Target, a DUF4183 domain-containing protein from Bacillales: MPIIHRYFYIVTADLDLTNGVTLPATLFWNDNADNITEFTLFSPNGYVNLYINAVMQEGGIYTITPAALTIVPYNATLYRGTPIIIESLGFMTN

Starting binder, a nanobody numbered sequentially along its chain: QVQLQESGGGLVQPGGSLRLSCAASGTPSYLPFMGWYRQAPGKERELVASIFLDIYPSYAESVEGRFTISRDNVKNTLYLQMNSLKPEDTAMYYCRDVETNSWGQGTQVTVSS

Computed backbone of the complex, before any changes:
């Protein structure tokens, strides 16, 4: 059975992605409505999905560590109010 | 400053239903992340349900399938529909805005035969 953690953030000021952006985990809230300090990741036995405001994101446009989400340079702006959702999925192994 | 006011609490028999409301004021914009908490006498306050935007609810295991969180963005009001109520649900219920950590005054729910 998969283990699923969701993390939520609302962009607080317009973010120009021309040179990429790094969003620390401390900006996010979890499903318990608690602000977090690190993302829980399940590598190598898991994966991550990133959702930005109704726009599905390919895996090649971002990286994630326990400390931060990094979005690669991209010709776009993330406007204030844009929701960002991270879904971290893991599988129990022996 | 965000101001939150709960209503809809009361006395209800086991198996009954109540709908709690939380009116938000003091802000021109809608509040994207809100939740309902409860505190029974002698216990710590616990999360009952939260909702991110209008479409990502989360529930405590003890209420899943019985309670439904929702909201009305036009009225800037958060709701908690509580069905199949049990004596264990007796508590003071609080509304919270997650981003500002603002709390209402609470509304009492008592489930008693």

The site of interest on the target combines strand residues R6, F8, Y9, I10, P83 and I85 with a loop running through W29, N30, D31, N32 and A33. Every structure and binding effect here is a computed estimate that experiments would have to confirm. Each candidate is built on, and compared with, the best design so far, called the incumbent. We begin with a nanobody that cannot be placed confidently on the target.

## Candidate 1

Problem: Would you keep S58N+E99Q or drop it?

Solution: Either way; predicted binding hardly shifts. CDR2 trades a hydroxyl for an amide and CDR3 loses a negative charge, but neither design has a reliable pose from which to read contacts. The starting design stays.

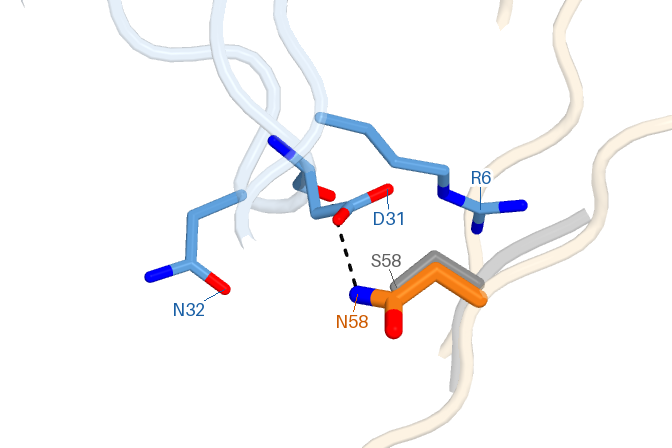
S58N near target R6, D31 and N32, with the old side chain gray, the new one orange and target residues blue. Only one of the repeated predictions is pictured each time, with dashes for its possible hydrogen bonds; the description keeps to bonds found in a majority of the models.

## Candidate 2

Problem: With S50K+F52L, would the binder hold the target more firmly?

Solution: No, less firmly, by prediction. CDR2 gains a long, charged side chain and loses an aromatic ring. The pose remains uncertain, so contacts cannot explain the decline.

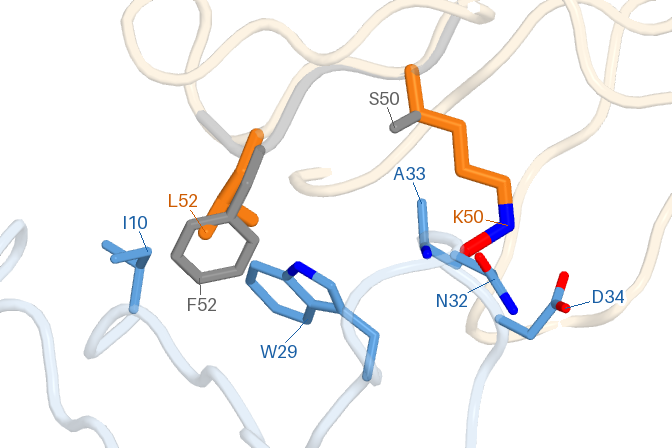
S50K+F52L near target I10, W29 and N32 to D34, with the old binder laid onto the new pose.

## Candidate 3

Problem: Does F33W+V98P leave binding intact?

Solution: No, it impairs predicted binding. Tryptophan enlarges a CDR1 ring and proline constrains the CDR3 backbone. Either could be costly, but there is still no dependable interface to inspect.

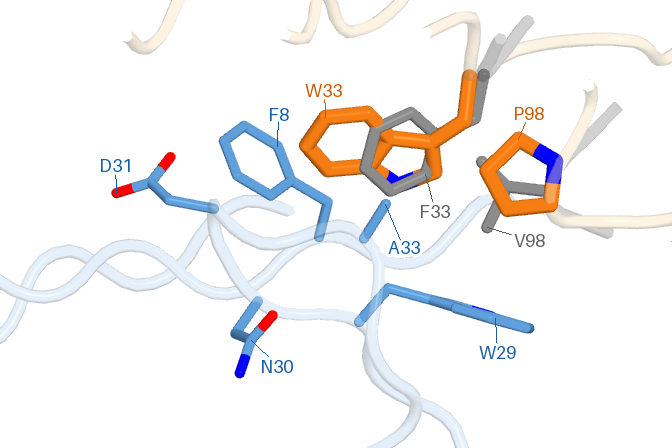
F33W+V98P beside target F8, W29, D31 and A33.

## Candidate 4

Problem: Is P32Q+Y56D+V98L a stronger binder?

Solution: No, it is predicted to be weaker. CDR1 loses a rigid proline, CDR2 swaps a ring for an acid, and CDR3 gains bulk. With no settled pose, the cause stays open, and we retain the starting design.

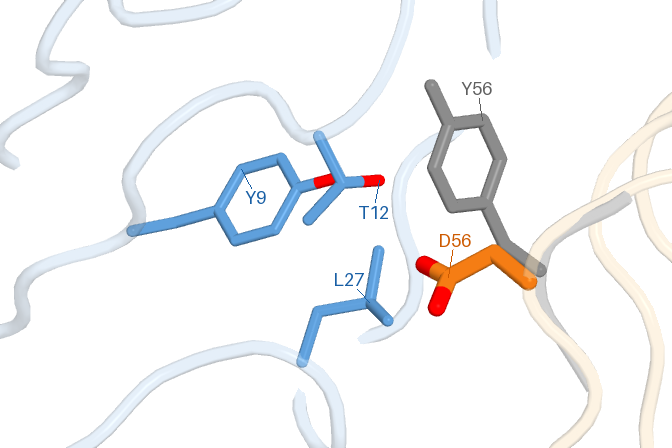
Y56D near target Y9, T12 and L27, with the old binder laid onto the new pose.

## Candidate 5

Problem: Does L31I+D54E+P57K help or harm binding?

Solution: It helps predicted binding, and a credible pose appears. In CDR2, the backbone of K57 hydrogen-bonds to target R6, while I31 in CDR1 and E54 in CDR2 make no lasting contact. Replacing proline frees the backbone and restores its NH, which may matter more than lysine's charge, although no candidate tests P57K alone. All three mutations enter the new incumbent.

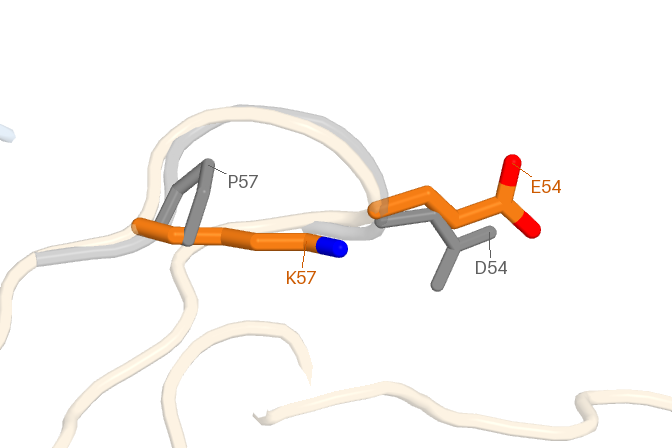
P57K and D54E, with no target residue close enough to be drawn.

## Candidate 6

Problem: Should we keep F33Y+S58G or drop it?

Solution: Drop it; predicted binding suffers badly. In the incumbent, F33 of CDR1 nestles against target F8, W29 and A33, while S58 of CDR2 touches target D31 and hydrogen-bonds to its backbone. The candidate has no reliable pose. Tyrosine may bring an unwelcome hydroxyl into a nonpolar spot, and glycine cannot supply serine's side-chain contact.

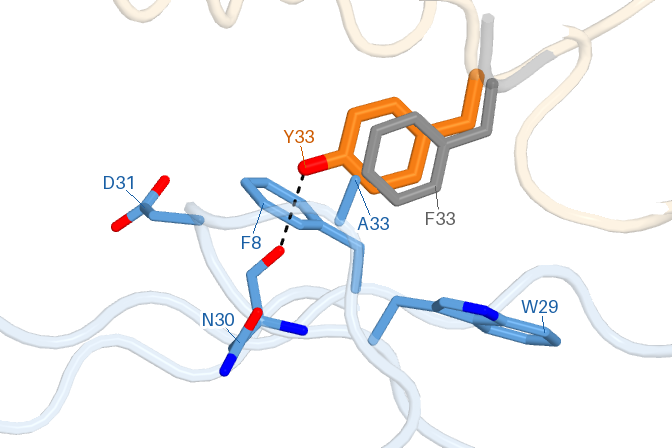
F33Y among target F8, W29, N30, D31 and A33.

## Candidate 7

Problem: Would F33I+S50P give the binder a firmer hold?

Solution: No, the modelled hold is far weaker, and the pose becomes uncertain. Isoleucine keeps position 33 hydrophobic but lacks a flat face for target F8 and W29. In CDR2, S50 hydrogen-bonds to the backbone of target D31, and proline has no donor to offer. Either loss could be responsible.

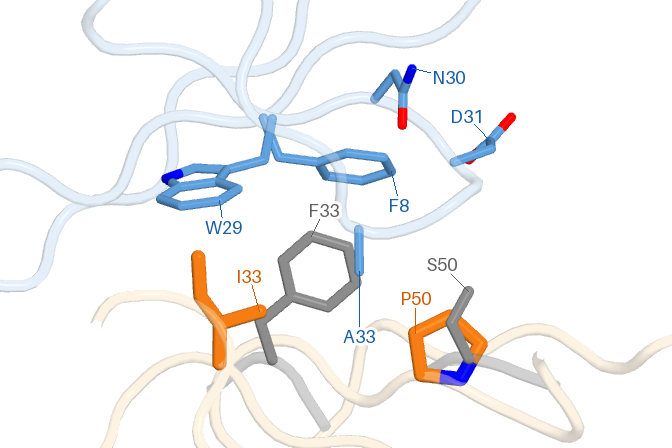
F33I+S50P beside target F8, W29, D31 and A33.

## Candidate 8

Problem: Does binding survive P32K+L53N intact?

Solution: No, predicted binding is impaired, though the pose stays readable. Like the proline it replaces in CDR1, K32 rests on target I10, and it also reaches target G81. N53 in CDR2 still meets target P83, as leucine did. However, binder S50 loses its hydrogen bond to target D31. That loss, or polar groups covering nonpolar surface, may outweigh the added contact.

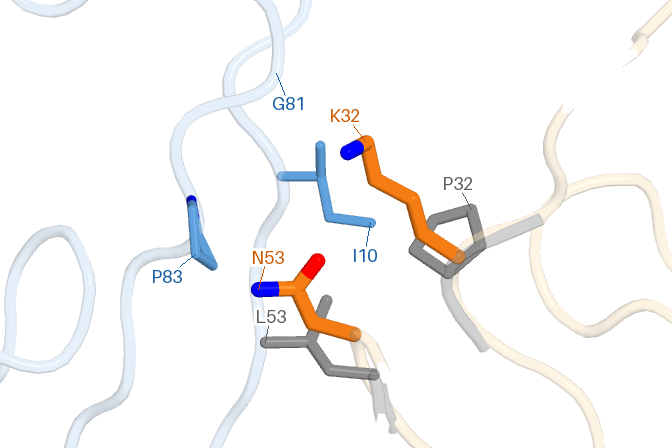
P32K+L53N beside target I10, G81 and P83.

## Candidate 9

Problem: Does F33V+S58E make a stronger binder?

Solution: No, a much weaker one is predicted, with no trustworthy pose. Valine is probably too small to span target F8, W29 and A33 as F33 does. Glutamate replaces the serine bonded to target D31, potentially setting acid against acid. Larger and smaller replacements for F33 have now both fared poorly, though always alongside another mutation.

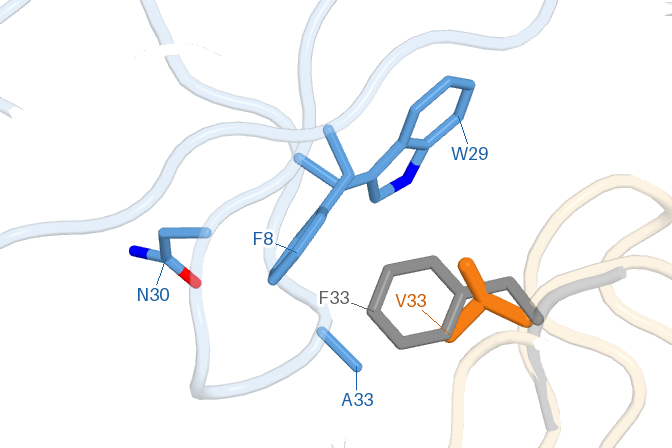
F33V near target F8, W29, N30 and A33, with the variant laid onto the incumbent's pose.

## Candidate 10

Problem: Plainly put, does F52S+R96G help or harm?

Solution: It harms predicted binding severely, leaving the pose unresolved. F52 in CDR2 covers target F8, I10, P83 and I85, a hydrophobic patch that a small, polar serine could scarcely bury. R96 in CDR3 hydrogen-bonds to the backbone of target A33, and glycine has no side chain to reach it.

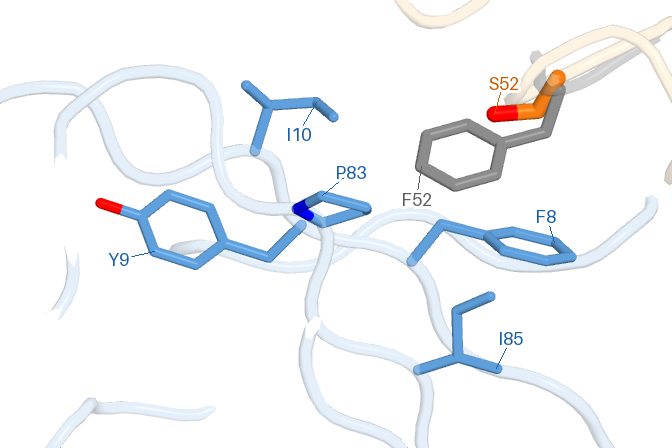
F52S near target F8, I10, P83 and I85, with the variant laid onto the incumbent's pose.

## Candidate 11

Problem: Is S29E+E99L one to keep or to drop?

Solution: Keep it; predicted binding improves. In CDR3, E99 leans on target W29, whereas L99 engages both W29 and I10. Leucine plausibly suits these nonpolar neighbours better than a carboxylate, which is costly to strip of water. Position 29 in CDR1 has no steady contact before or after, so E99L is the likelier contributor, without being isolated. Both mutations join the incumbent.

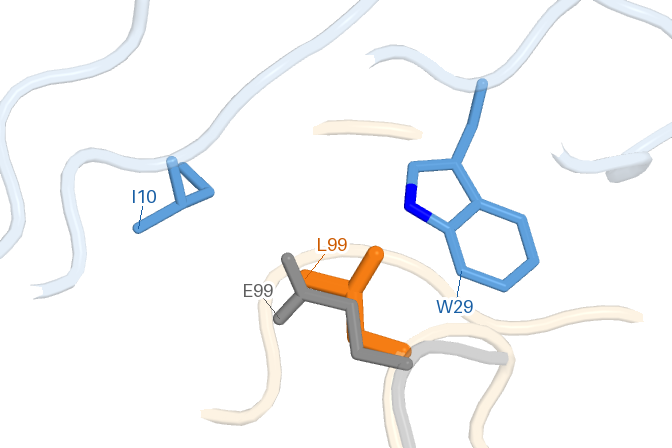
E99L beside target I10 and W29.

## Candidate 12

Problem: Would the binder grip more firmly with S58V+R96N?

Solution: No, far less firmly in the model, which no longer settles on a pose. In this incumbent S58 simply rests against target D31, where branched, nonpolar valine may fit poorly. Asparagine can donate hydrogen bonds but may be too short to reach the backbone of target A33 as R96 does.

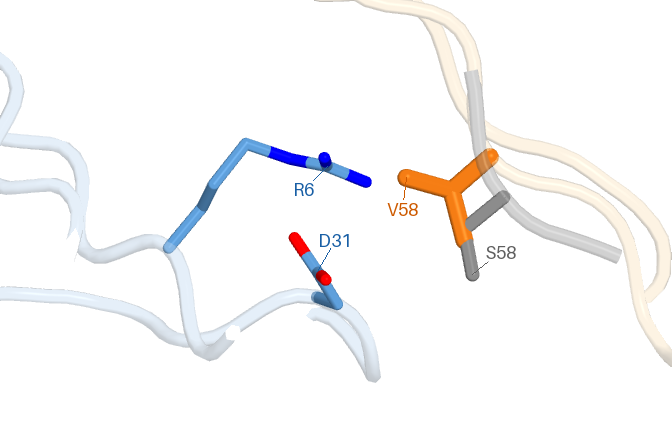
S58V near target R6 and D31.

## Candidate 13

Problem: Does Y56R+R96V+L99F leave binding unharmed?

Solution: No, predicted binding falls sharply and the pose is in doubt. Y56 in CDR2 lies against target R6, F8 and I85, so arginine would remove a ring and bring like charges together. Valine cannot make R96's bond to target A33, and phenylalanine changes the shape presented to target I10 and W29. We cannot apportion the damage.

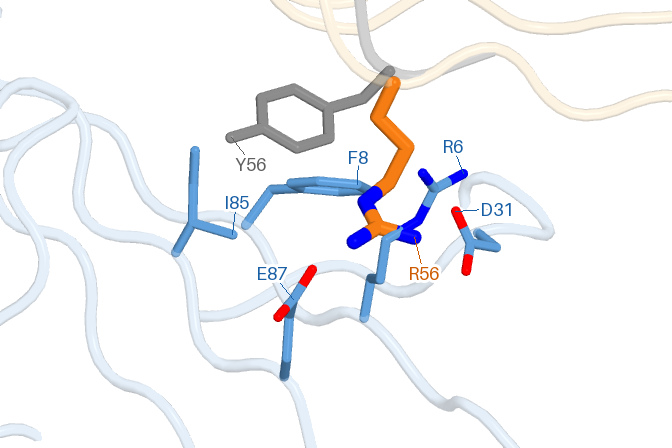
Y56R near target R6, F8 and I85, with the variant laid onto the incumbent's pose.

## Candidate 14

Problem: Is L53F+R96Y stronger than the incumbent?

Solution: No, it is computed to be far weaker and cannot be placed reliably. Phenylalanine may crowd the spot where L53 meets target P83. Tyrosine has length and a hydroxyl, but lacks the flexible, charged arm with which R96 reaches target A33. Every R96 replacement so far accompanies a large loss, which suggests that arginine matters.

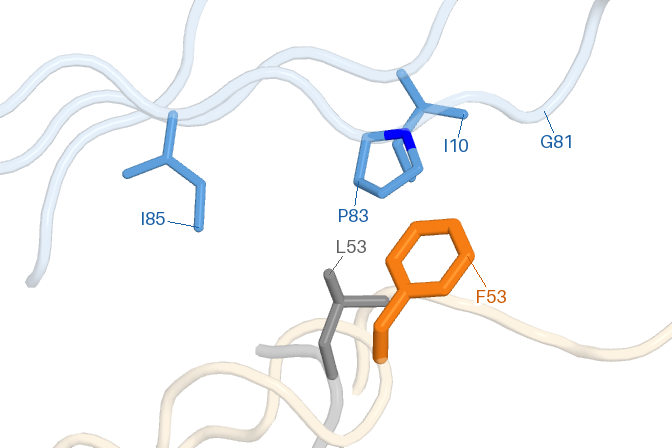
L53F beside target I10, G81, P83 and I85.

## Candidate 15

Problem: Is S50T+Y56H a help or a harm?

Solution: A serious harm to predicted binding, and no clear pose remains. Threonine keeps the hydroxyl that S50 offers to the backbone of target D31, but its methyl may get in the way. Histidine gives target R6, F8 and I85 a smaller, more polar ring than Y56. Mutations that look conservative need not preserve a fit.

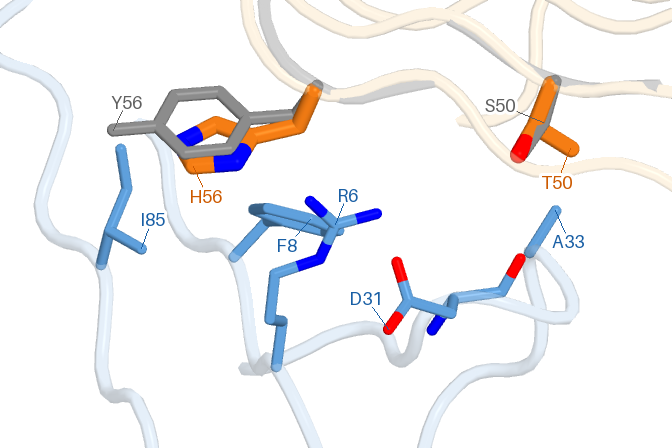
S50T+Y56H near target R6, F8, D31 and I85, with the variant laid onto the incumbent's pose.

## Candidate 16

Problem: Would you keep or drop F52H+Y56L?

Solution: Drop it; expected binding suffers greatly, and confidence in the pose goes too. F52 and Y56 both cover target F8 and I85. Histidine keeps a ring but adds polarity, while leucine stays hydrophobic but loses the ring. This patch seems to favor side chains that are both broad and largely nonpolar.

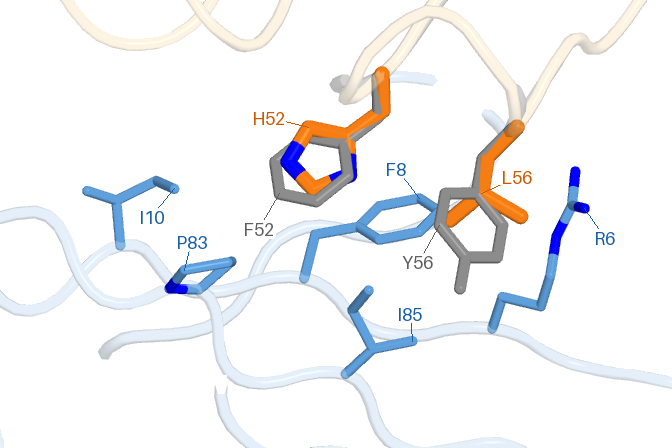
F52H+Y56L near target R6, F8, I10, P83 and I85, with the variant laid onto the incumbent's pose.

## Candidate 17

Problem: Given Y56R+S58E, would the binder hold on more firmly?

Solution: No, much less firmly, as modelled. The binder adopts a different pose: R56 touches target W29 and hydrogen-bonds to target N35, abandoning tyrosine's contacts with target R6, F8 and I85. E58 has no steady partner, whereas S58 touched target D31. Repulsion from target R6 and D31 could explain the move, and the new hydrogen bond does not compensate.

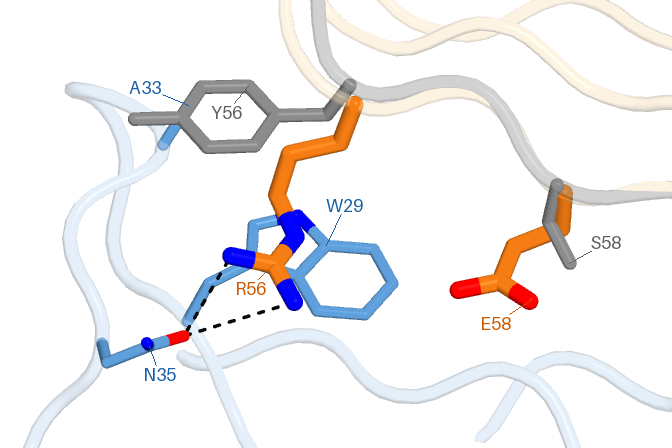
Y56R+S58E near target W29, A33 and N35, with the old binder laid onto the new pose.

## Candidate 18

Problem: Does I55S+N101D leave binding intact?

Solution: Yes, and it improves predicted binding. CDR2 trades a hydrophobic side chain for a small polar one, and CDR3 gains a negative charge. Neither position makes steady contact with the target before or after, so contacts do not explain the gain. Both mutations are carried forward.

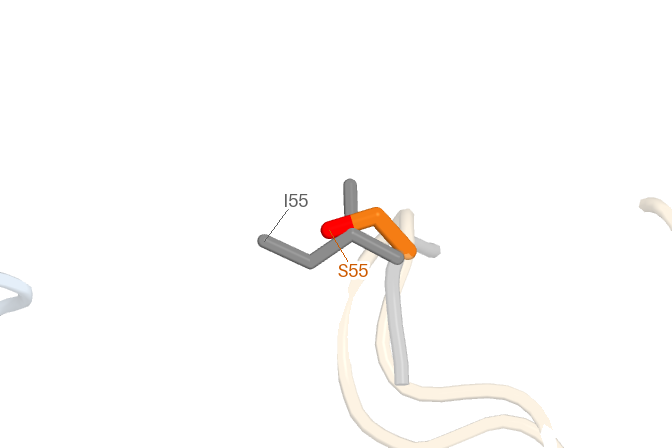
I55S, with no target residue close enough to be drawn.

## What the target wants

The best design is candidate 18, carrying S29E+L31I+D54E+I55S+P57K+E99L+N101D: QVQLQESGGGLVQPGGSLRLSCAASGTPEYIPFMGWYRQAPGKERELVASIFLESYKSYAESVEGRFTISRDNVKNTLYLQMNSLKPEDTAMYYCRDVLTDSWGQGTQVTVSS

Its predicted binding is far better than that of the start, although the interface is modelled with only moderate confidence.

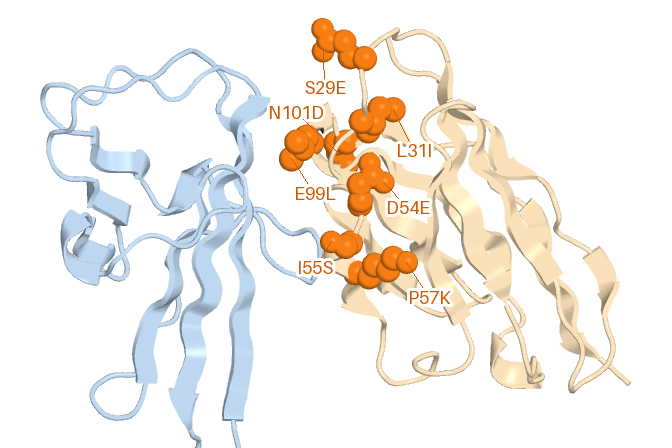
The final complex, with the target pale blue, the binder pale orange and side chains that differ from the start as orange spheres.

The predictions favor an aromatic core on the binder: F33 against target F8, W29 and A33, F52 across target F8, I10, P83 and I85, and Y56 against target R6, F8 and I85. Around it they favor moderately sized nonpolar residues, with P32 on target I10, L53 on target P83, V98 on target W29 and A33, and L99 on target I10 and W29. Framework L47 adds a contact with target N32.

The favored polar contacts rely on backbone atoms. Binder S50 and R96 bond to the backbones of target D31 and A33, respectively, and the backbone of binder K57 bonds to target R6. That argues for a small hydroxyl at 50, a long donor at 96 and a residue other than proline at 57, with a compact serine at 58 beside target D31.

The predictions discourage resizing the core rings or making them more polar, replacing R96, crowding the two serines, and placing like charges beside target R6 or D31. Because every candidate combines mutations, these preferences for individual positions remain inferences.